# Reading a nanobody's interface with Immunity protein 53

What is the target? It is Immunity protein 53 from Paenibacillus, or possibly one domain of it. Immunity proteins typically protect bacteria from toxins.

Target sequence: MYSYEEFIEDLNLGHEVEFDLNDFHFLISYNEDGWYCVKQNEEVQLRYNSVEQLISKSKIEGKTIKELWNHIIVTSIF

What is the starting design? It is a nanobody, a single antibody domain that binds mainly through three loops, CDR1, CDR2 and CDR3.

Starting design: QVQLVESGGGLVQAEGSLRLSCLVSGDSSINYDQGWYRQAPGKQREFVARIDGDGEIQYADSVRGRFTISKDNSKKTLYLQMGSLQPEDTAVYYCRLVSRGFYWGQGTQVTVSS

The predicted pose of the binder on its target:
């Protein structure tokens, strides 16, 4: 079973992750401007300087990714 | 709605070359990131090359020096020039756009015979 700790480790290694939450699709990725979590069909809203900041501050409907972990289904890691 | 259509794949002998194209159609939003990824049978999809919003280019170590990513904004087309192809480069190649959301193309098969 893919764990939250494995997810954090993969991000820290520079992997990008796609996941589903309910009926919506999300991408976690990065570029020189920072890390971001973007919902399919919506603009990138905020960028973060580190994985730690992304995980603790990025919110989907008022909740962080850590708070939502039990409802997140990782679909792709690359 | 944004659509990505890859083309240029095919069968090529080892040491050969191919040029992949990815045509972006639909919404004219400013592009954030554009890139190429690939997936060999039974393997995880992997990063190949990316141009970010500032124009900086990144390559996977396995293709550095052999592949060249470029884009033509007037044609809304992303390219991947692949040289010195080897059998291990055999995969379905996908383009990805991050702009208003994120989008994948359908993929184009590249097969490199020994």
């Amino acid at each position: 079973m893919y764990s939250y700790e494995e997810f954090i480790e993969d991000l820290n290694l520079g992997h990008e992750v796609e996941f589903d939450l309910n009926d919506f699709h999300f991408l976690i990725s990065y570029n020189e401007d920072g890390w971001y979590c973007v919902k399919q069909n919506e603009e990138v809203q905020l960028r973060y300087n580190s994985v730690e900041q992304l995980i603790s501050k990025s919110k989907i409907e008022g909740k962080t990714i850590k708070e939502l972990w039990n409802h997140i289904i990782v679909t792709s890691i690359f | 709605q944004v659509q990505l259509v890859e083309s240029g794949g095919g069968l090529v002998q080892a040491e050969g070359s191919l040029r992949l194209s990815c045509l972006v159609s639909g919404d004219s939003s400013i592009n954030y990131d554009q890139g190429w990824y690939r997936q060999a049978p039974g393997k995880q999809r992997e990063f190949v090359a990316r141009i970010d919003g500032d124009g900086e280019i990144q390559y996977a170590d396995s293709v550095r020096g052999r592949f060249t990513i470029s884009k033509d904004n007037s044609k809304k087309t992303l390219y991947l020039q692949m040289g010195s192809l080897q059998p291990e480069d055999t995969a379905v190649y996908y383009c990805r756009l991050v702009s208003r959301g994120f989008y994948w193309g359908q993929g184009t098969q590249v097969t490199v015979s020994s």

Residues are numbered sequentially along each chain. No molecule described here has been made or tested in a laboratory; the structures and the effects on binding are all computed.

How does the starting design sit? In the model, CDR3 does much of the work. The binder's F102 lies against the target's E18, H25, F26, L27 and Q40, while its R96, together with R50 from CDR2, forms salt bridges with the target's E16. D33 in CDR1 hydrogen-bonds to the target's N31 and Y36. Framework residues Y37, R45 and W104 rest against the target's F78. The target surface is rich in acidic residues: E16, E18, E32, E42 and E43 all lie at the interface.

Each step below tries one mutation on the baseline, the best design so far.

## CDR3 and CDR2, facing E16 and the N31–E32 stretch

What happens if R96, in CDR3, becomes a lysine?

With R96K, predicted binding is sharply reduced, and the baseline stays as it is. The arginine forms a salt bridge with the target's E16; for the lysine variant, the model settles on no reliable placement. Lysine keeps the positive charge, so charge alone is probably not enough here, and the arginine's larger, differently shaped head may matter.

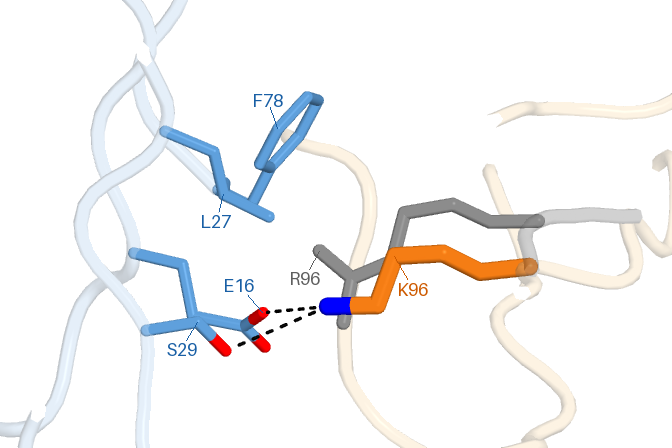
R96K, with the old side chain in gray, the new one in orange and the target's residues, including E16 and F78, in blue. Dashes in these pictures mark polar contacts in a single prediction; the text counts only contacts that most of the models share.

And if the same R96 becomes an isoleucine?

R96I is a much poorer predicted binder than the baseline, which is kept. Isoleucine has no charge, so it cannot replace the salt bridge to the target's E16, a likely reason for the drop. Again the modelled complex is too uncertain to read new contacts from.

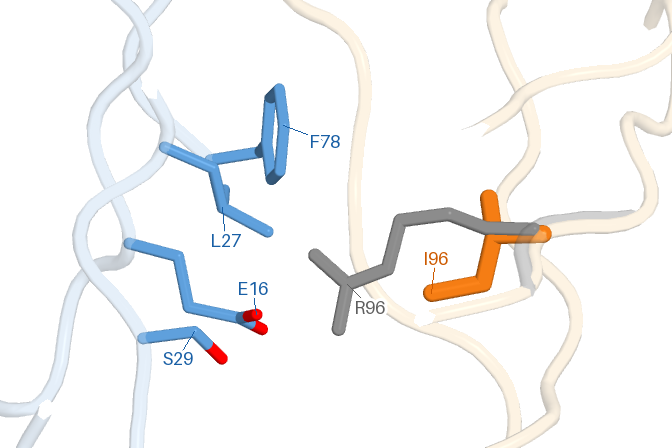
R96I laid onto the earlier design's pose, near the target's E16, L27, S29 and F78.

What does D52, in CDR2, do when it is exchanged for serine?

The predicted effect of D52S is positive, and the mutation joins the baseline. The aspartate lies against the target's N31, whereas the serine hydrogen-bonds to the target's E32. A small, neutral polar side chain probably suits this acidic neighbor better than a negatively charged one.

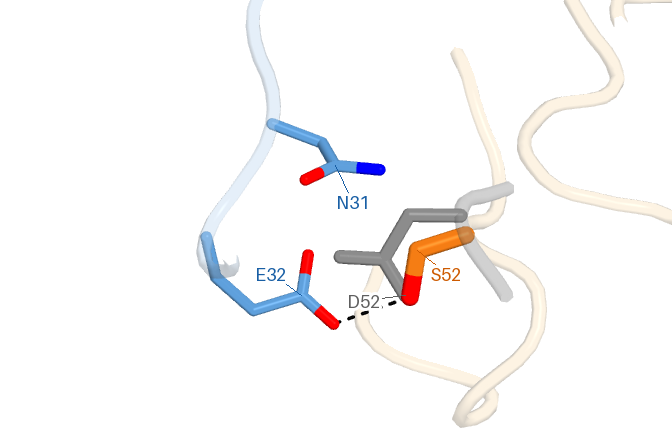
D52S, beside the target's N31 and E32.

## The CDR3 tip and CDR1, facing E43 and N31

Can R100, near the tip of CDR3, be swapped for tryptophan?

For R100W the predicted effect is strongly negative, so the baseline does not change. In the current baseline, R100 both touches the target's E43 and forms a salt bridge with it. Tryptophan still touches E43 but carries no charge, and the loss of that pairing plausibly explains at least part of the result.

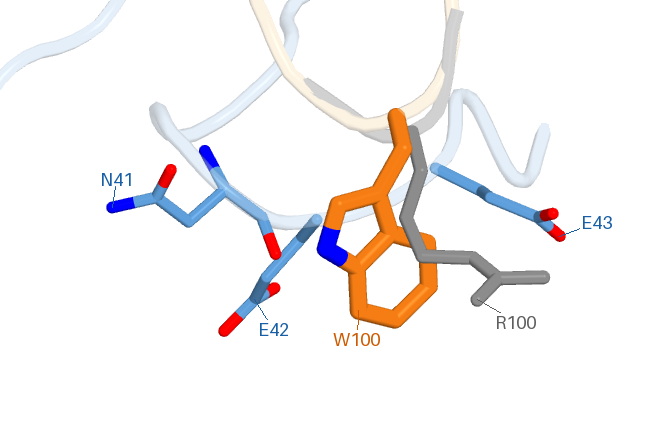
R100W, beside the target's N41, E42 and E43.

What if D33, in CDR1, turns into isoleucine?

Predicted binding falls steeply with D33I, and the mutation is dropped. The aspartate hydrogen-bonds to the target's N31 and Y36 and lies against N31. Isoleucine's side chain cannot form hydrogen bonds, which likely leaves these polar partners unsatisfied. No dependable pose emerges for the variant.

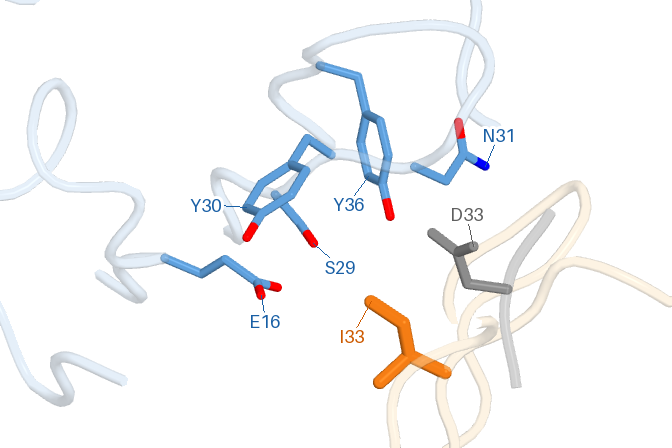
D33I, among the target's E16, S29, Y30, N31 and Y36.

Would asparagine, close to aspartate in size and still polar, serve at D33?

D33N is also a much poorer predicted binder, and the baseline remains in place. Asparagine can form hydrogen bonds, yet the model finds no convincing placement that keeps those to the target's N31 and Y36. Since the two side chains differ mainly in charge, the aspartate's negative charge may matter, though the contacts do not prove it.

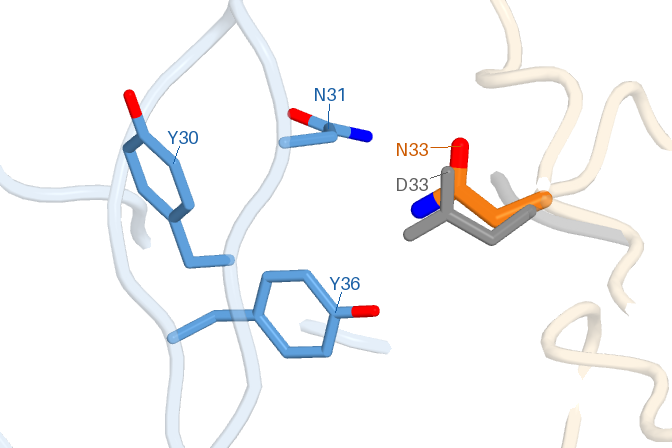
D33N laid onto the earlier design's pose, near the target's Y30, N31 and Y36.

## The middle of CDR3, facing the target's strands

What if F102, in the middle of CDR3, is replaced by leucine?

F102L brings a large predicted loss of binding, and the baseline is retained. Phenylalanine lies across a broad patch of the target: E18, H25, F26, L27, V38, K39 and Q40. Leucine is also greasy, but it is smaller and lacks an aromatic ring, so it probably fills this patch less well. Its own pose is not resolved with confidence.

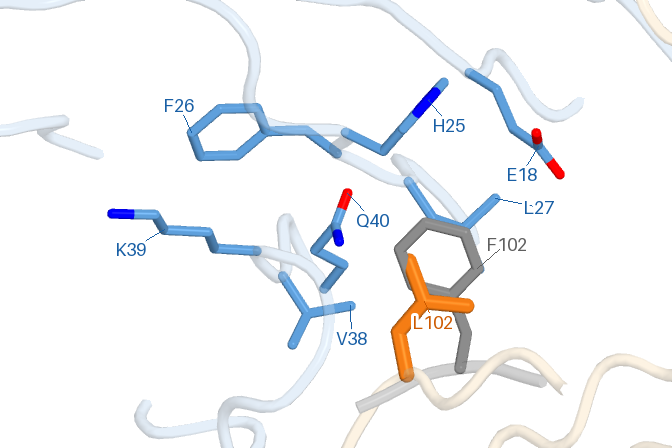
F102L, among target residues that include H25, F26, L27 and V38.

And if F102 becomes a glutamate?

The predicted effect of F102E is strongly negative, and the mutation is not kept. It exchanges an aromatic ring for a charged chain in a patch containing the target's F26, L27 and V38, and places that negative charge near the target's E18. Both changes are likely to be unfavorable. The model offers no firm alternative arrangement.

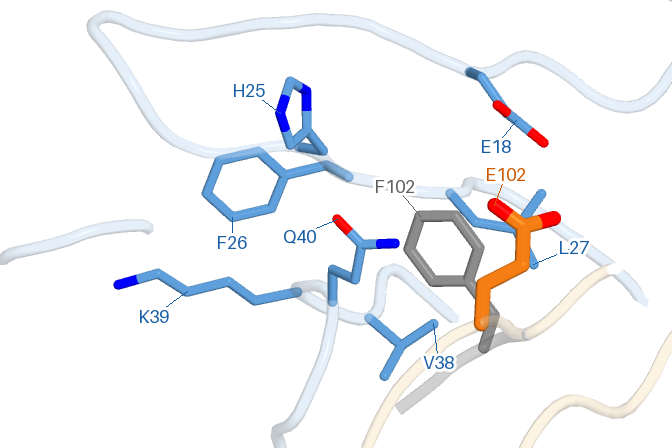
F102E laid onto the earlier design's pose, near target residues that include E18, F26, L27 and V38.

What about V98, also in CDR3, as a glutamate?

V98E is a far poorer predicted binder, leaving the baseline untouched. The valine rests against the target's Y36, a modest contact between a greasy side chain and an aromatic one. Glutamate brings a charge that probably fits poorly there, and its position in the complex cannot be predicted reliably.

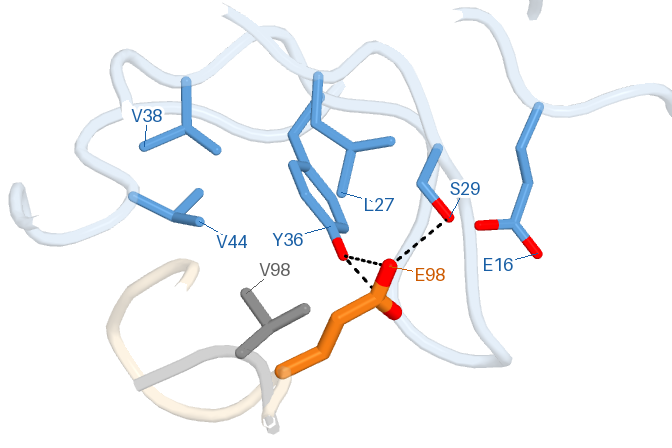
V98E, near target residues that include E16, Y36, V38 and V44.

## CDR2, facing E16 and E32

Can histidine stand in for R50, in CDR2?

R50H sharply lowers predicted binding, and the baseline carries on without it. The arginine shares the target's E16 with R96, forming a salt bridge of its own. Histidine is shorter and mostly uncharged at neutral pH, so it is probably a weak substitute. The model does not commit to a pose that would show more.

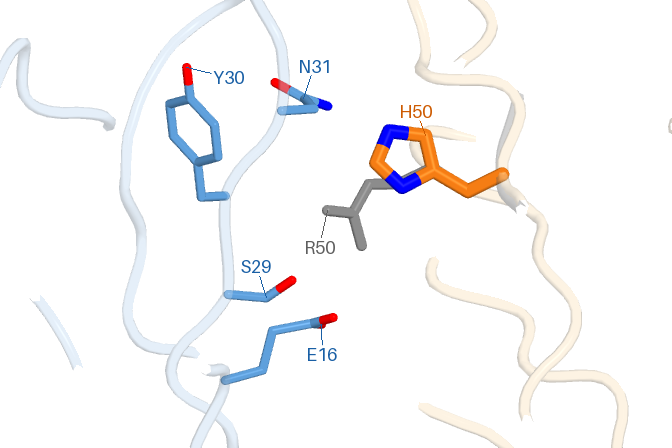
R50H laid onto the earlier design's pose, near the target's E16, S29, Y30 and N31.

What if D54, elsewhere in CDR2, becomes a threonine?

Predicted binding is improved by D54T, which becomes part of the baseline. The binder's D54 sits close to the target's E32 and D33, both also negative. Threonine removes that likely repulsion and hydrogen-bonds to E32. Elsewhere, the binder's F102 gains a backbone-to-backbone hydrogen bond with the target's Q40, while R100 loses its salt bridge with E43.

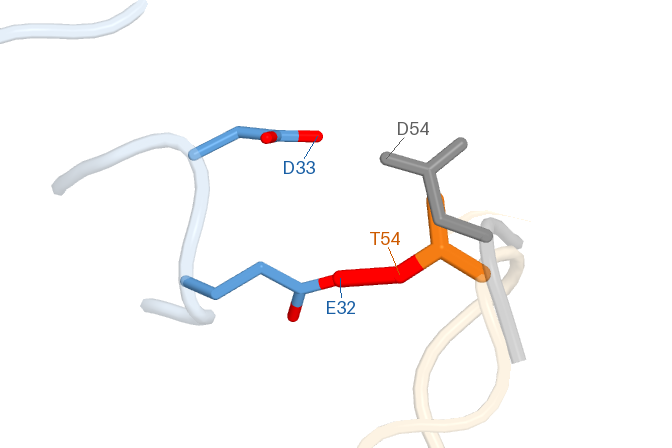
D54T, beside the target's E32 and D33.

## CDR3, facing the strands and the Q40–E43 stretch

How does F102 fare as a valine on this updated baseline?

F102V is a much poorer predicted binder, and the baseline holds. Phenylalanine still covers the target's E18, H25, F26, L27, K39 and Q40, and its backbone bonds to that of Q40. Valine is smaller still than leucine and has no ring, so it probably leaves much of the patch uncovered. No clear pose is available to check this.

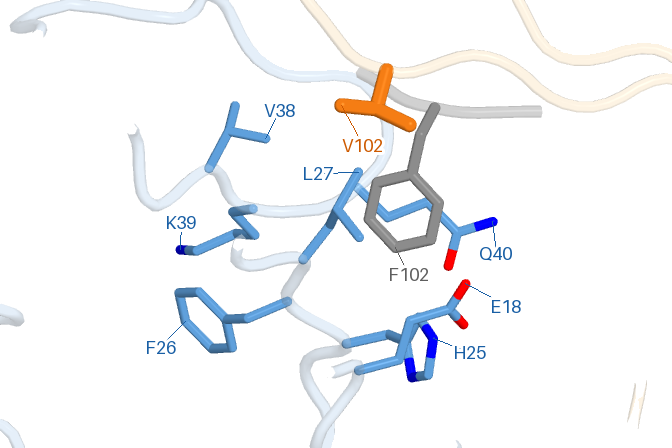
F102V, among target residues that include H25, F26, L27 and Q40.

Does F102E behave differently now that D54 is a threonine?

It does not: predicted binding is again greatly reduced, and the baseline is unchanged. The same broad contact is at stake, and the same mismatch between a negative charge and a largely greasy patch beside the target's E18 is the likely reason. Once more, the variant's placement is left unsettled.

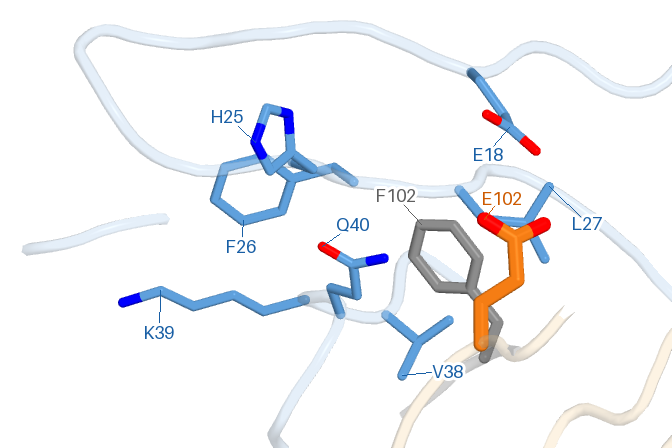
F102E laid onto the earlier design's pose, near target residues that include E18, H25, F26 and L27.

What if R100 becomes a threonine?

With R100T the predicted effect is negative, plainly but less drastically than in many other steps, and the mutation is not adopted. In this baseline R100 only grazes the target's Q40, N41, E42 and E43, while threonine touches E42 and E43 more closely. Losing a positive charge beside two acids may still cost something. The binder's R50 also loses its close contact with E16, and F102 its backbone bond with Q40.

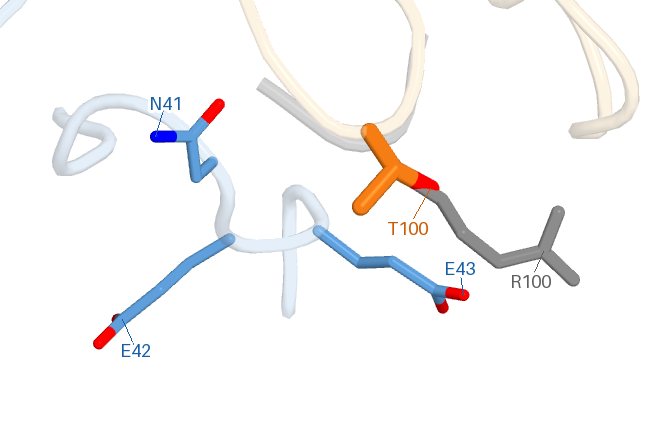
R100T, beside the target's N41, E42 and E43.

## CDR2 and CDR3, facing E32, the strands and E16

Could lysine at S52, in CDR2, pair with the acidic E32?

S52K gives a strongly negative predicted effect, and serine stays in the baseline. Serine hydrogen-bonds to the target's E32. Lysine's opposite charge might look attractive there, but the model finds no trustworthy pose, and the contacts do not explain why. Its much greater length may be a problem.

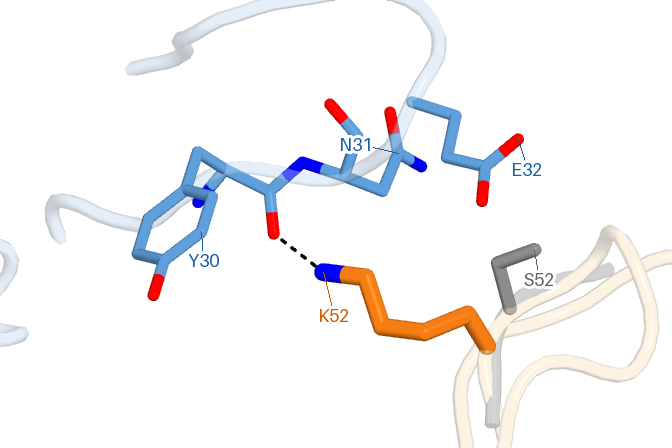
S52K, near the target's Y30, N31 and E32.

Does F102L look any different on this baseline?

F102L remains a far poorer predicted binder, so phenylalanine is kept. This time a pose can be read, and the binder has shifted. Leucine touches only the target's H25, V38 and Q40, losing E18, F26, L27 and K39, while its backbone bonds to N41 and E42 instead of Q40. The binder's Y32 loses its contacts with the target's V44 and R47, and its D33 ends up near the like-charged E16. Leucine's smaller, ringless side chain probably anchors the loop less well.

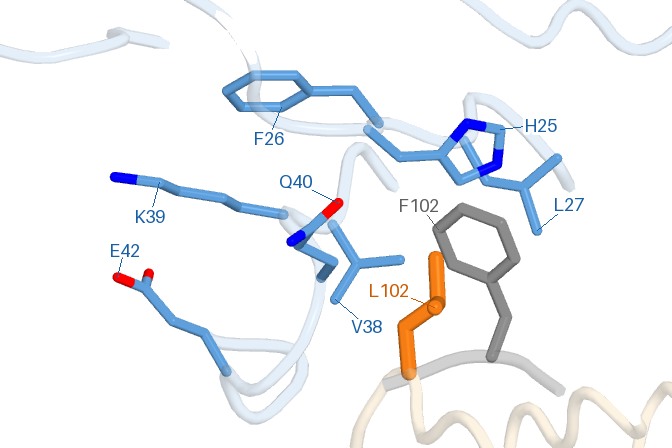
F102L, among target residues that include H25, V38, Q40 and E42.

What if R96 takes the opposite charge, as an aspartate?

R96D greatly reduces predicted binding, and the baseline is not altered. Where arginine forms a salt bridge with the target's E16, aspartate would set negative against negative, so repulsion is a likely cause. The model cannot place the variant with confidence.

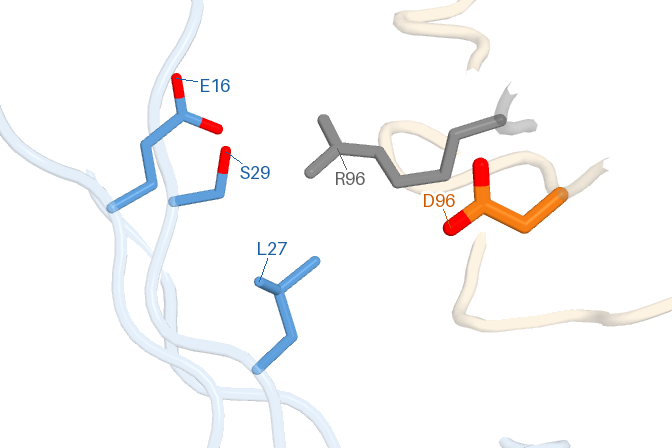
R96D, near the target's E16, L27 and S29.

## The CDR3 tip, facing the strands and Q40–E42

What does a larger aromatic residue, tryptophan, do at F102?

F102W is a better predicted binder, and it enters the baseline. Tryptophan stays against the target's E18, H25, F26, L27 and Q40, adds V38, and gives up K39. It also hydrogen-bonds to E18, which phenylalanine's side chain cannot do. The binder's R100 gains a hydrogen bond to the backbone of N41, though Y32 loses its contacts with V44 and R47. The larger ring and the added bond are the likeliest sources of the gain.

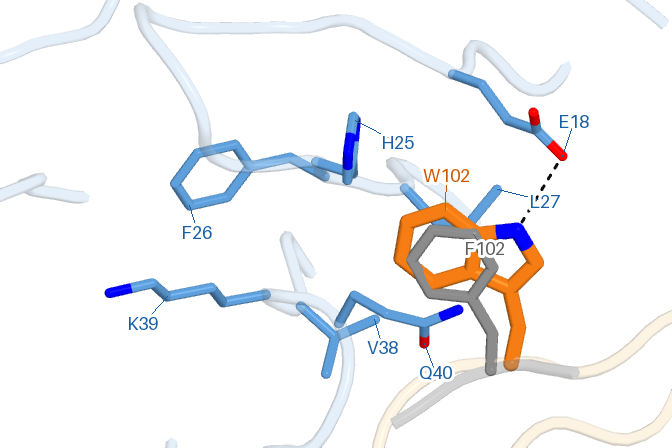
F102W, among target residues that include E18, F26, L27 and V38.

Can G101, just before W102, carry an aspartate?

G101D makes predicted binding plainly worse, and glycine is retained. Glycine's backbone bonds to the backbone of the target's E42; aspartate instead contacts and hydrogen-bonds to Q40. Adding a negative charge close to E42 is probably unhelpful. Around it, the binder's Q44 gains contacts with the target's H15 and I77, while D33 loses its contact with N31 and Q58 trades Y30 for N31.

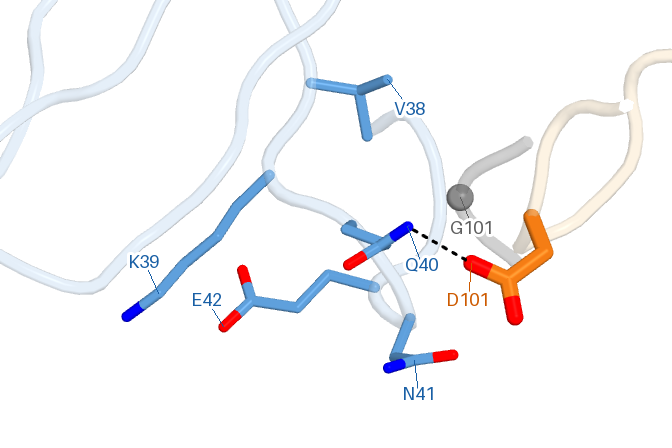
G101D, near the target's V38, K39, Q40, N41 and E42.

Which design stands as the overall best? It is the starting nanobody carrying D52S + D54T + F102W, with a large predicted improvement over the start.

Final design: QVQLVESGGGLVQAEGSLRLSCLVSGDSSINYDQGWYRQAPGKQREFVARISGTGEIQYADSVRGRFTISKDNSKKTLYLQMGSLQPEDTAVYYCRLVSRGWYWGQGTQVTVSS

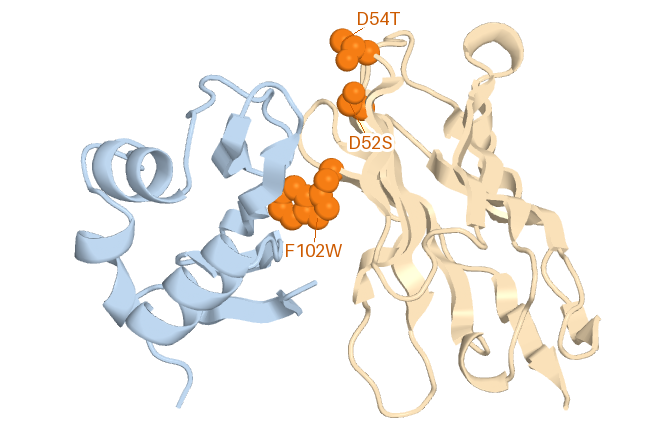
The whole final complex, with the target in pale blue, the binder in pale orange and the side chains that differ from the start as orange spheres.

## What this target wants from a binder

Which positions carry the interface? The predictions favor a large aromatic side chain at position 102, set against the target's E18, H25, F26, L27 and V38. Tryptophan does better than phenylalanine, while leucine, valine and glutamate all fall far behind.

What should face the acids? Arginine is favored at 96 and 50, both paired with the target's E16. At 96, not even lysine is an adequate substitute; at 50, only histidine is tried. Arginine is also preferred at 100, near E43, over tryptophan and threonine.

What suits the N31–E32 stretch? Small, neutral, hydrogen-bonding side chains are favored at 52 and 54, where serine and threonine both reach E32. Long lysine at 52 is not. Aspartate at 33 is the exception to avoiding negative charge: it bonds to N31, and neither asparagine nor isoleucine replaces it.

What is best avoided? The predictions disfavor acidic side chains at 96, 98, 101 and 102, and small greasy ones at 102. Valine at 98 and glycine at 101 are each compared with only one alternative, so those preferences are less certain. The framework contacts of Y37, R45 and W104 are never varied, so their importance remains an open question.